# Editing a minibinder against a Georgenia N-acetyltransferase

The target was a RimJ/RimL family protein N-acetyltransferase from Georgenia.

Target sequence: MAGPLHVRAARPDDAVALAELHVRCWRETYAQGVPEPVYARMEEEAPARWARRLEDPDAGTTWVGTVRETGELAGFSRAEATGPGELRPLLLAGLYVLARWHGQGLGGALLEHAVGDAPAYLWVAEGNERAQRFYERAGFSLTGERRVEERFGGIADLRMVR

Starting binder: MSNLRLTLPVPGADGKLVSVVVRDGRTVSFEADGYRFWVSYARLSDDDDLADVRIRVIAEDLATGEFRNYPLERIRWSPAEPR

Predicted starting complex, target first:
Amino acid sequence: MAGPLHVRAARPDDAVALAELHVRCWRETYAQGVPEPVYARMEEEAPARWARRLEDPDAGTTWVGTVRETGELAGFSRAEATGPGELRPLLLAGLYVLARWHGQGLGGALLEHAVGDAPAYLWVAEGNERAQRFYERAGFSLTGERRVEERFGGIADLRMVR
Amino acid sequence: MSNLRLTLPVPGADGKLVSVVVRDGRTVSFEADGYRFWVSYARLSDDDDLADVRIRVIAEDLATGEFRNYPLERIRWSPAEPR
């Protein structure tokens, strides 16, 4: 019998649920480091942004983890092709799992579906040691590159590569 | 049932073709003629309609270390028999 969680490709009609999930994951991950106006803007803009991503065949591939019993989304991952001159041909653009669903292998399954063992890079928040260890176990290493995103209240990200 | 066979020309090899079988939601890798490839495929519906698939192919030139996203218009695919 399969466990309580199932992974599938996201579809356009997931856009609203994905928008809600994305904001919830950010609030859990960055609670004290992201100002409330940033969350308000995300809540306003995320549904349309996800609708465009999911309907555009060239925009990348999104995967969702769902709760078998309820159909609720428990997490997501997204990979995007990069352009010429980028560090790697594949960007892991996001990977998030709601805290109540941590420890059940969903993060690993979402990573495997999004990028497999392919060469890729990502950006992870400077203070998120749990995520950094997760990516290290998956073969990613810090590059030493750091960026600050002013539009997210000054969060610093670290680049990792595989 | 959920497998695809993909066929693609190896870059710079005078049109030499290679084929691989890939399972829905998975990535496979292999080497051919100085390149390493990563091939992935996802179904966007439960139908067997091949128009509802998403394919990604990455190639690494092993001599230079350069990566590229492989153009999909050069790739052919069809259902493969289950293993």

All structures and outcomes here are computed predictions, and none was tested experimentally.

## Tryptophan 38 to phenylalanine, arginine 43 to asparagine, arginine 54 to tryptophan

With these edits to the binder, predicted binding was greatly diminished. Trp38 had packed against the target's Asp117, Ala118 and Pro119, while Arg54 lay on target Pro57 and hydrogen-bonded to the Gly60 backbone. Arg43 had only grazed target Ala9. The design could not be placed reliably, and the starting binder remained the parent sequence.

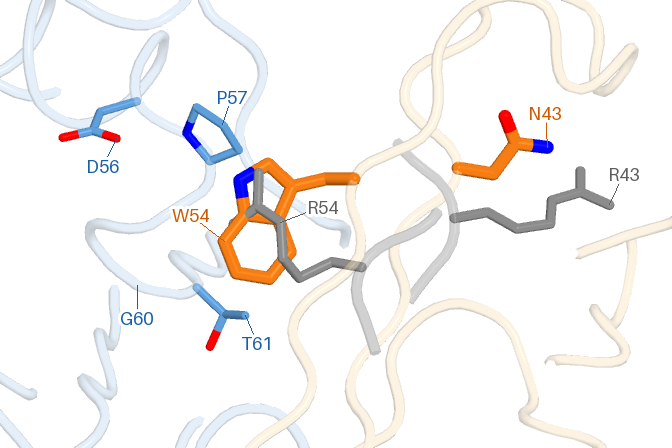
Arginine 54 to tryptophan and arginine 43 to asparagine near Asp56, Pro57, Gly60 and Thr61, with old side chains gray, new ones orange and target residues blue. Here and below, any dashes link polar atoms that lie close in one sampled model; only those that persist from model to model count as bonds in the text.

## Arginine 56 to threonine, phenylalanine 67 to tyrosine, asparagine 69 to threonine

This combination gave a far worse predicted binder, again without a dependable pose. Arg56 had rested on target Leu90, and Phe67 on Arg88, Pro89 and Pro119. Asn69 had hydrogen-bonded to the target backbone at Thr82 and Pro89, which a shorter threonine might not reach.

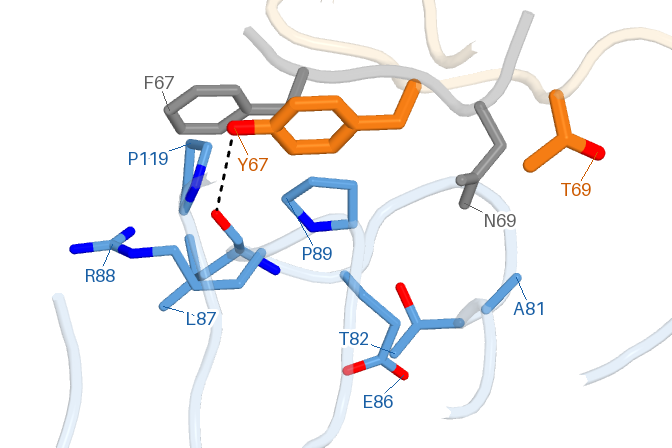
Phenylalanine 67 to tyrosine and asparagine 69 to threonine near target Thr82, Arg88, Pro89 and Pro119.

## Aspartate 24 to asparagine, tyrosine 41 to phenylalanine

Modelled binding improved under these edits, and the design became the parent sequence. Neither old residue had touched the target steadily, and both new ones brushed its Trp63. Shedding a charge and a hydroxyl may have suited that aromatic surface, though such faint contacts explained little.

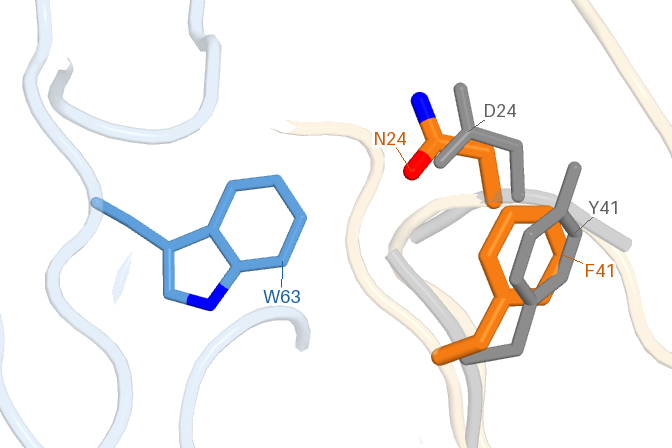
Aspartate 24 to asparagine and tyrosine 41 to phenylalanine near target Trp63.

## Leucine 44 to glutamine, arginine 54 to asparagine

In silico, predicted affinity fell far below that of the parent sequence, and no convincing complex formed. Leu44 had only skimmed target Ala9 through Arg11. Arg54 had packed on target Pro57 and hydrogen-bonded to the backbone of Asp56, Pro57 and Gly60, probably too wide a span for asparagine.

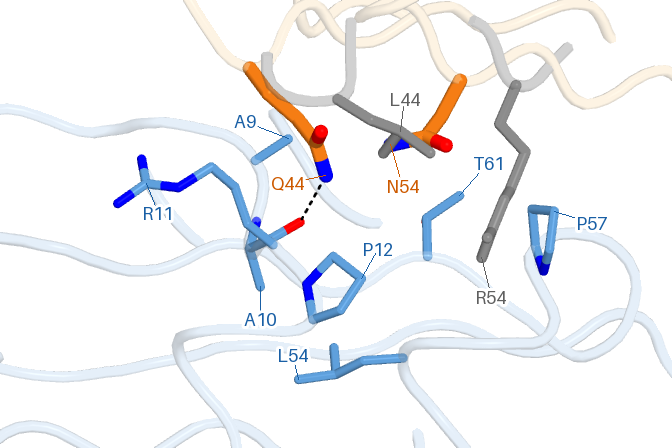
Arginine 54 to asparagine and leucine 44 to glutamine near target Ala9, Arg11 and Pro57.

## Alanine 42 to glutamine, arginine 56 to tyrosine

After these edits, predicted affinity was much lower. Gln42 kept alanine's contact with target Trp63, added Ala9 and Thr61, and hydrogen-bonded to the Thr62 backbone. Tyr56 packed on target Leu90 as arginine had. The contacts did not explain the loss.

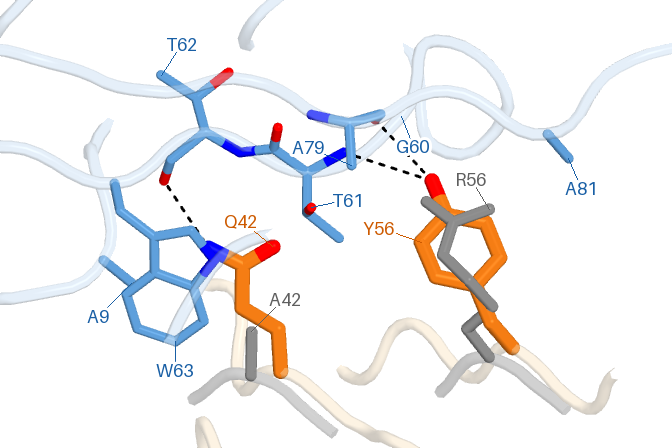
Arginine 56 to tyrosine and alanine 42 to glutamine near target Ala9, Thr61, Thr62 and Trp63.

## Serine 29 to arginine

In simulations, this design was predicted to bind more favorably than the parent sequence and replaced it. Serine had hardly reached target Asp117, whereas the long, positive arginine formed a salt bridge with it. The binder's Trp38 also gained a hydrogen bond to the Asp117 backbone, suggesting that the charge pair settled the whole patch.

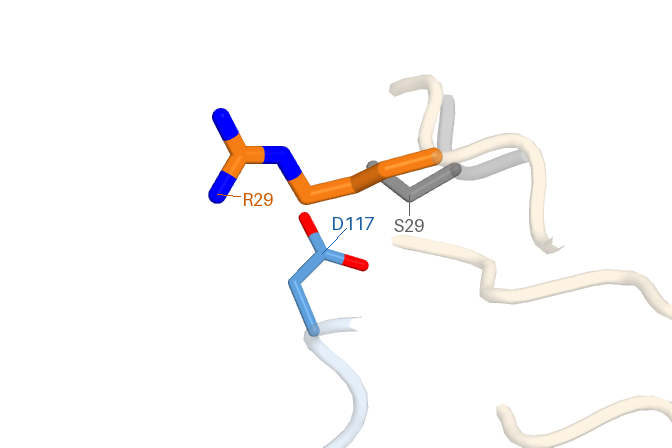
Serine 29 to arginine beside target Asp117.

## Asparagine 24 to arginine, tryptophan 38 to tyrosine, arginine 68 to phenylalanine

Predicted binding was sharply diminished, leaving the pose uncertain. Asn24 and Arg68 had merely brushed target Trp63 and Pro89, respectively. Trp38, which had both hydrogen-bonded to target Asp117 and covered Asp117 through Pro119, seemed the likeliest loss, since tyrosine has a smaller ring and a differently placed donor.

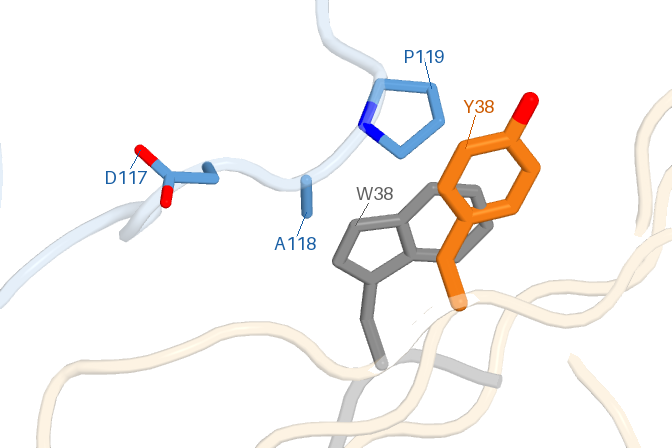
Tryptophan 38 to tyrosine beside target Asp117, Ala118 and Pro119.

## Glycine 25 to leucine, arginine 43 to serine

This pair made a much worse binder in the model. Leu25 packed on target Trp63 and His113, which glycine had only grazed, and Ser43 traded a faint Ala9 contact for one with Trp63. However, the binder lost Arg26's hydrogen bond to His113, Arg29's salt bridge and Trp38's bond to the Asp117 backbone. The added bulk may have displaced the loop.

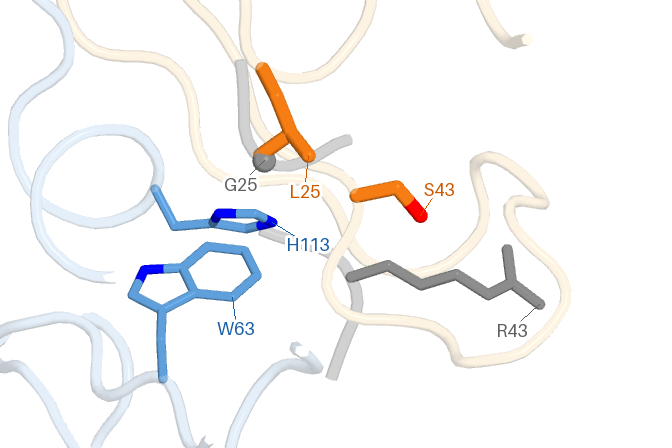
Glycine 25 to leucine and arginine 43 to serine near target Trp63 and His113.

## Asparagine 3 to phenylalanine

Predicted binding was essentially preserved under this edit. Neither side chain on the binder's first strand made steady contact with the target, and the parent sequence kept Asn3.

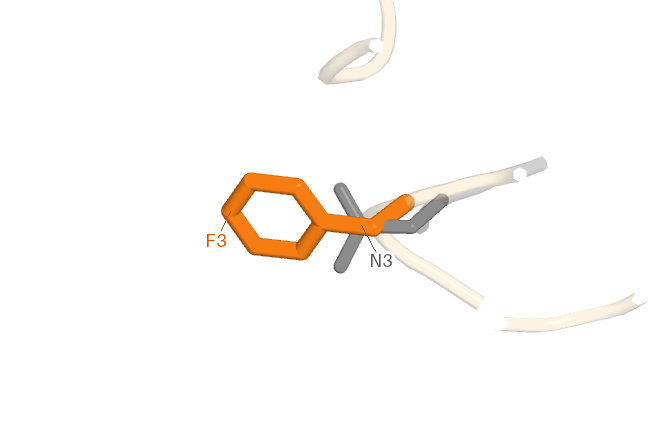
Asparagine 3 to phenylalanine, with no target residue close enough to draw.

## Arginine 43 to alanine, isoleucine 55 to proline, phenylalanine 67 to leucine

Computed affinity improved over the parent sequence, and all three edits were carried forward. Leu67 kept hydrophobic packing on target Pro89 and Pro119 but gave up Arg88. Ala43 grazed target Ala9 as before, and position 55 stayed out of contact. Nothing here clearly accounted for the gain or singled out one edit.

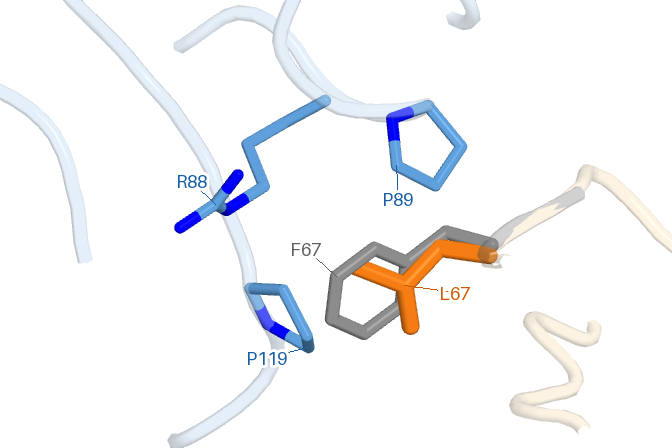
Phenylalanine 67 to leucine beside target Arg88, Pro89 and Pro119.

## Threonine 27 to lysine, tryptophan 38 to isoleucine, alanine 42 to tryptophan

After these edits, modelled affinity was far lower and no credible pose emerged. Thr27 had lightly touched target Glu112 and Val115 through Asp117. Isoleucine could not donate Trp38's hydrogen bond, and tryptophan may have crowded the spot where Ala42 met target Trp63.

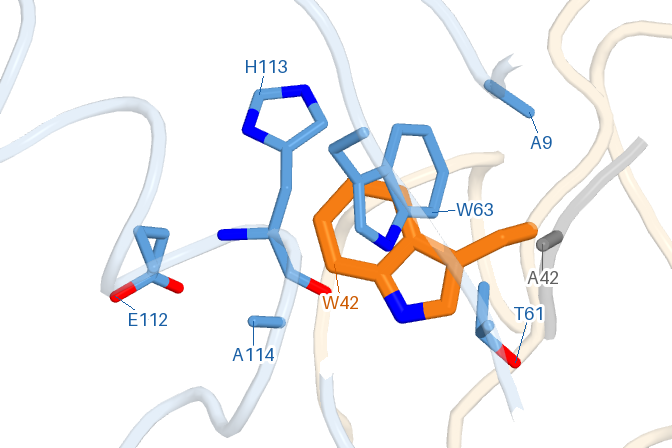
Alanine 42 to tryptophan, laid onto the earlier pose, near target Thr61, Trp63 and His113.

## Arginine 29 to asparagine, aspartate 46 to serine

In simulations, this design was expected to bind much less favorably than the parent sequence. Neutral Asn29 hydrogen-bonded to target Asp117 in place of the salt bridge, and Trp38 lost its bond to that residue's backbone. Ser46 dropped a marginal contact with target Arg11. Losing the charge pair seemed the more probable cause.

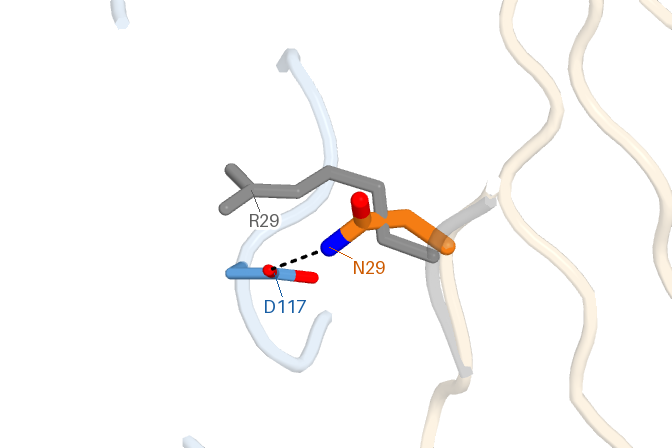
Arginine 29 to asparagine beside target Asp117.

## Arginine 54 to glycine, arginine 56 to leucine, asparagine 69 to phenylalanine

Predicted binding was greatly diminished, and the binder docked differently. Position 54 left target Pro57 to graze Trp63 and His113, while position 56 moved from Leu90 to His113 through Val115. Phe69, unable to make asparagine's side-chain hydrogen bonds, packed on target Gly60, Thr61, Ala79 through Ala81 and Leu90. The new packing apparently could not compensate.

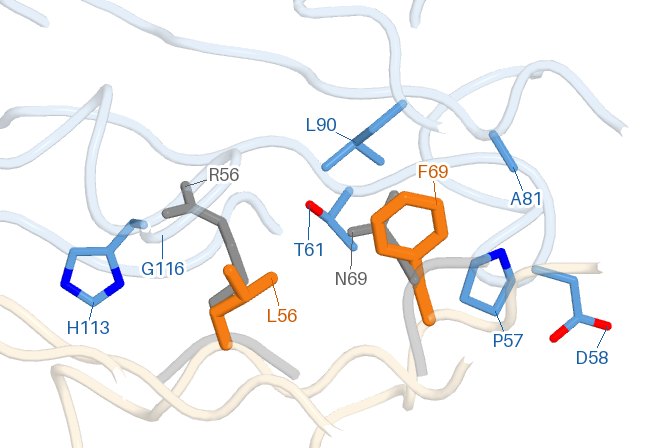
Asparagine 69 to phenylalanine and arginine 56 to leucine, with the old binder laid onto the new pose, near target Thr61, Ala81, Leu90 and His113.

## Tryptophan 38 to phenylalanine, alanine 42 to glycine, arginine 68 to phenylalanine

The prediction was a far worse binder, with no reliable placement. Phenylalanine lacked the indole nitrogen for bonding to target Asp117, and glycine lacked the methyl that had met Trp63. Arg68 had made only glancing contact with target Pro89.

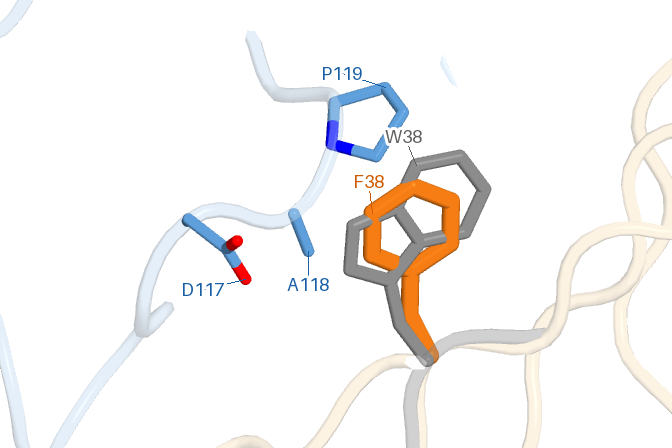
Tryptophan 38 to phenylalanine, laid onto the earlier pose, beside target Asp117, Ala118 and Pro119.

## Alanine 42 to glycine, leucine 44 to histidine, arginine 56 to valine

Modelled binding was impaired under these edits. His44 outreached leucine, packing on target Ala9, Arg11 and Pro12 and hydrogen-bonding to the Ala10 backbone, and Arg54 gained a salt bridge with target Asp58. Yet the smaller Gly42 and Val56 only grazed target Trp63 and Leu90, and Trp38 lost its backbone hydrogen bond. Those losses presumably outweighed the gains.

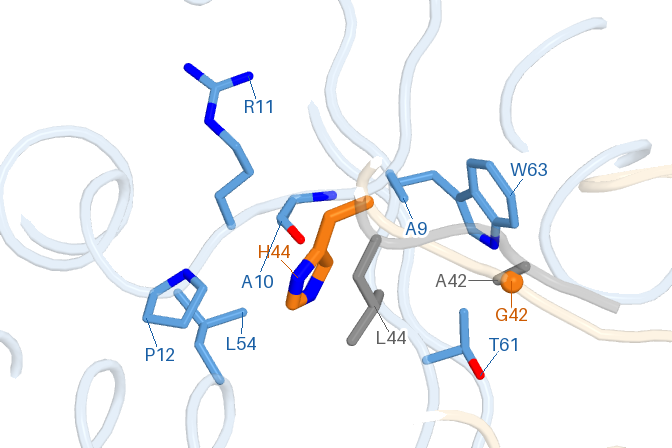
Leucine 44 to histidine and alanine 42 to glycine near target Ala9 through Pro12 and Trp63.

## Arginine 54 to glutamine, arginine 56 to lysine, arginine 68 to histidine

In silico, predicted affinity declined steeply from the parent sequence, and the pose was unresolved. Arg54 and Arg56 had packed on target Pro57 and Leu90, while Arg68 skimmed Pro89. Although lysine kept the charge at 56, all three flat guanidinium groups were gone, so shape may have mattered.

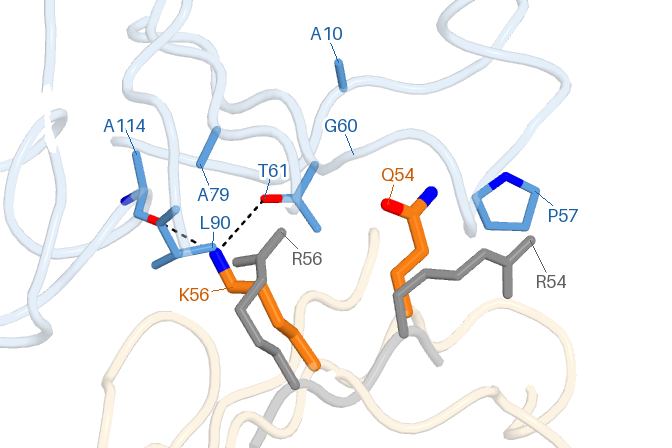
Arginine 56 to lysine and arginine 54 to glutamine near target Pro57, Gly60 and Leu90.

## Alanine 42 to valine, aspartate 46 to asparagine

After these edits, computed affinity was much lower. Val42 packed on target Thr61 as well as Trp63, and Asn46 lost a faint contact with target Arg11. Arg54 gained a salt bridge to target Asp58, but Trp38 lost its bond to the Asp117 backbone. The branched valine may have nudged the binder's sheet out of position.

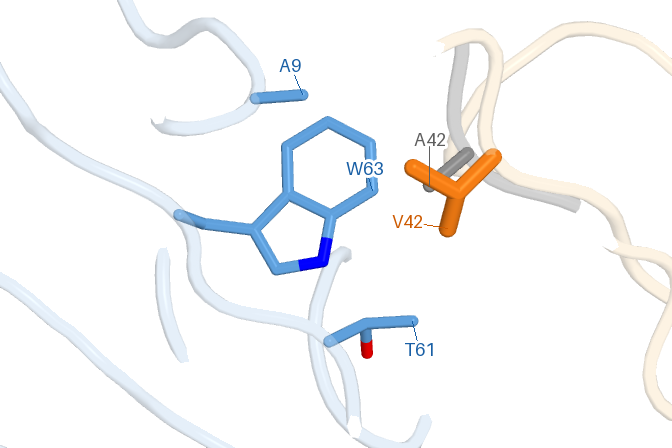
Alanine 42 to valine near target Ala9, Thr61 and Trp63.

## Tryptophan 38 to glutamate, arginine 54 to alanine

In simulations, this design was predicted to bind far less favorably than the parent sequence and found no trustworthy pose. Glutamate replaced the ring beside target Asp117 with a potentially repulsive negative charge, and alanine removed most of the side chain that had rested on target Pro57.

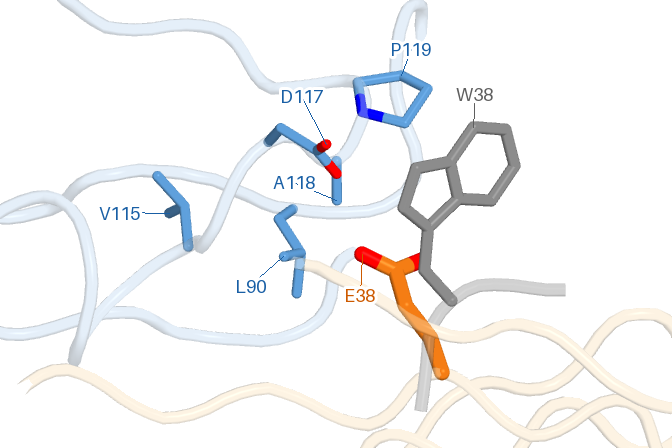
Tryptophan 38 to glutamate near target Asp117, Ala118 and Pro119.

## The final binder and what the target favored

The best design carried Asn24, Arg29, Phe41, Ala43, Pro55 and Leu67. It was predicted to bind far better than the starting binder, with a confidently modelled interface.

Final binder: MSNLRLTLPVPGADGKLVSVVVRNGRTVRFEADGYRFWVSFAALSDDDDLADVRPRVIAEDLATGELRNYPLERIRWSPAEPR

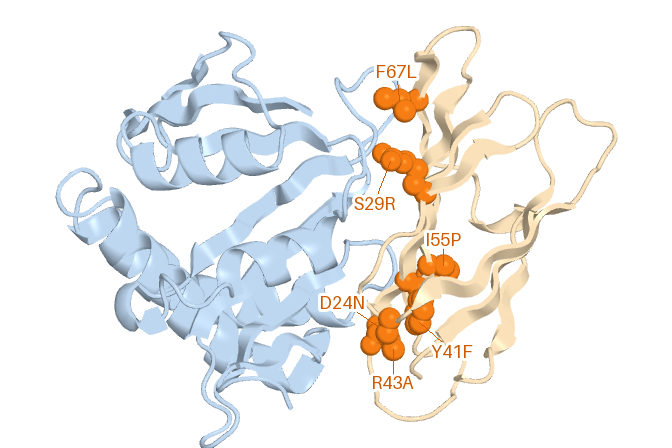
The final complex, with the target pale blue, the binder pale orange and side chains that differ from the start as orange spheres.

The predictions favored a long positive side chain at binder position 29 to pair with target Asp117, and tryptophan at 38 to bond to its backbone and cover Ala118 and Pro119. They favored alanine at 42 against target Trp63, arginines at 54 and 56 on Pro57 and Leu90, and asparagine at 69 for the Thr82 and Pro89 backbone. Hydrophobic Ile58 and Leu67 covered target Pro89, Leu90 and Pro119 between them, while Arg26 hydrogen-bonded to His113.

The changes to avoid were replacing Trp38, Arg54, Arg56 or Asn69, resizing Ala42, neutralizing Arg29 and adding bulk at Gly25, although each was tried only alongside other edits. Extra packing did not rescue predicted binding when the hydrogen bond from Trp38 to the target's Asp117 backbone was lost.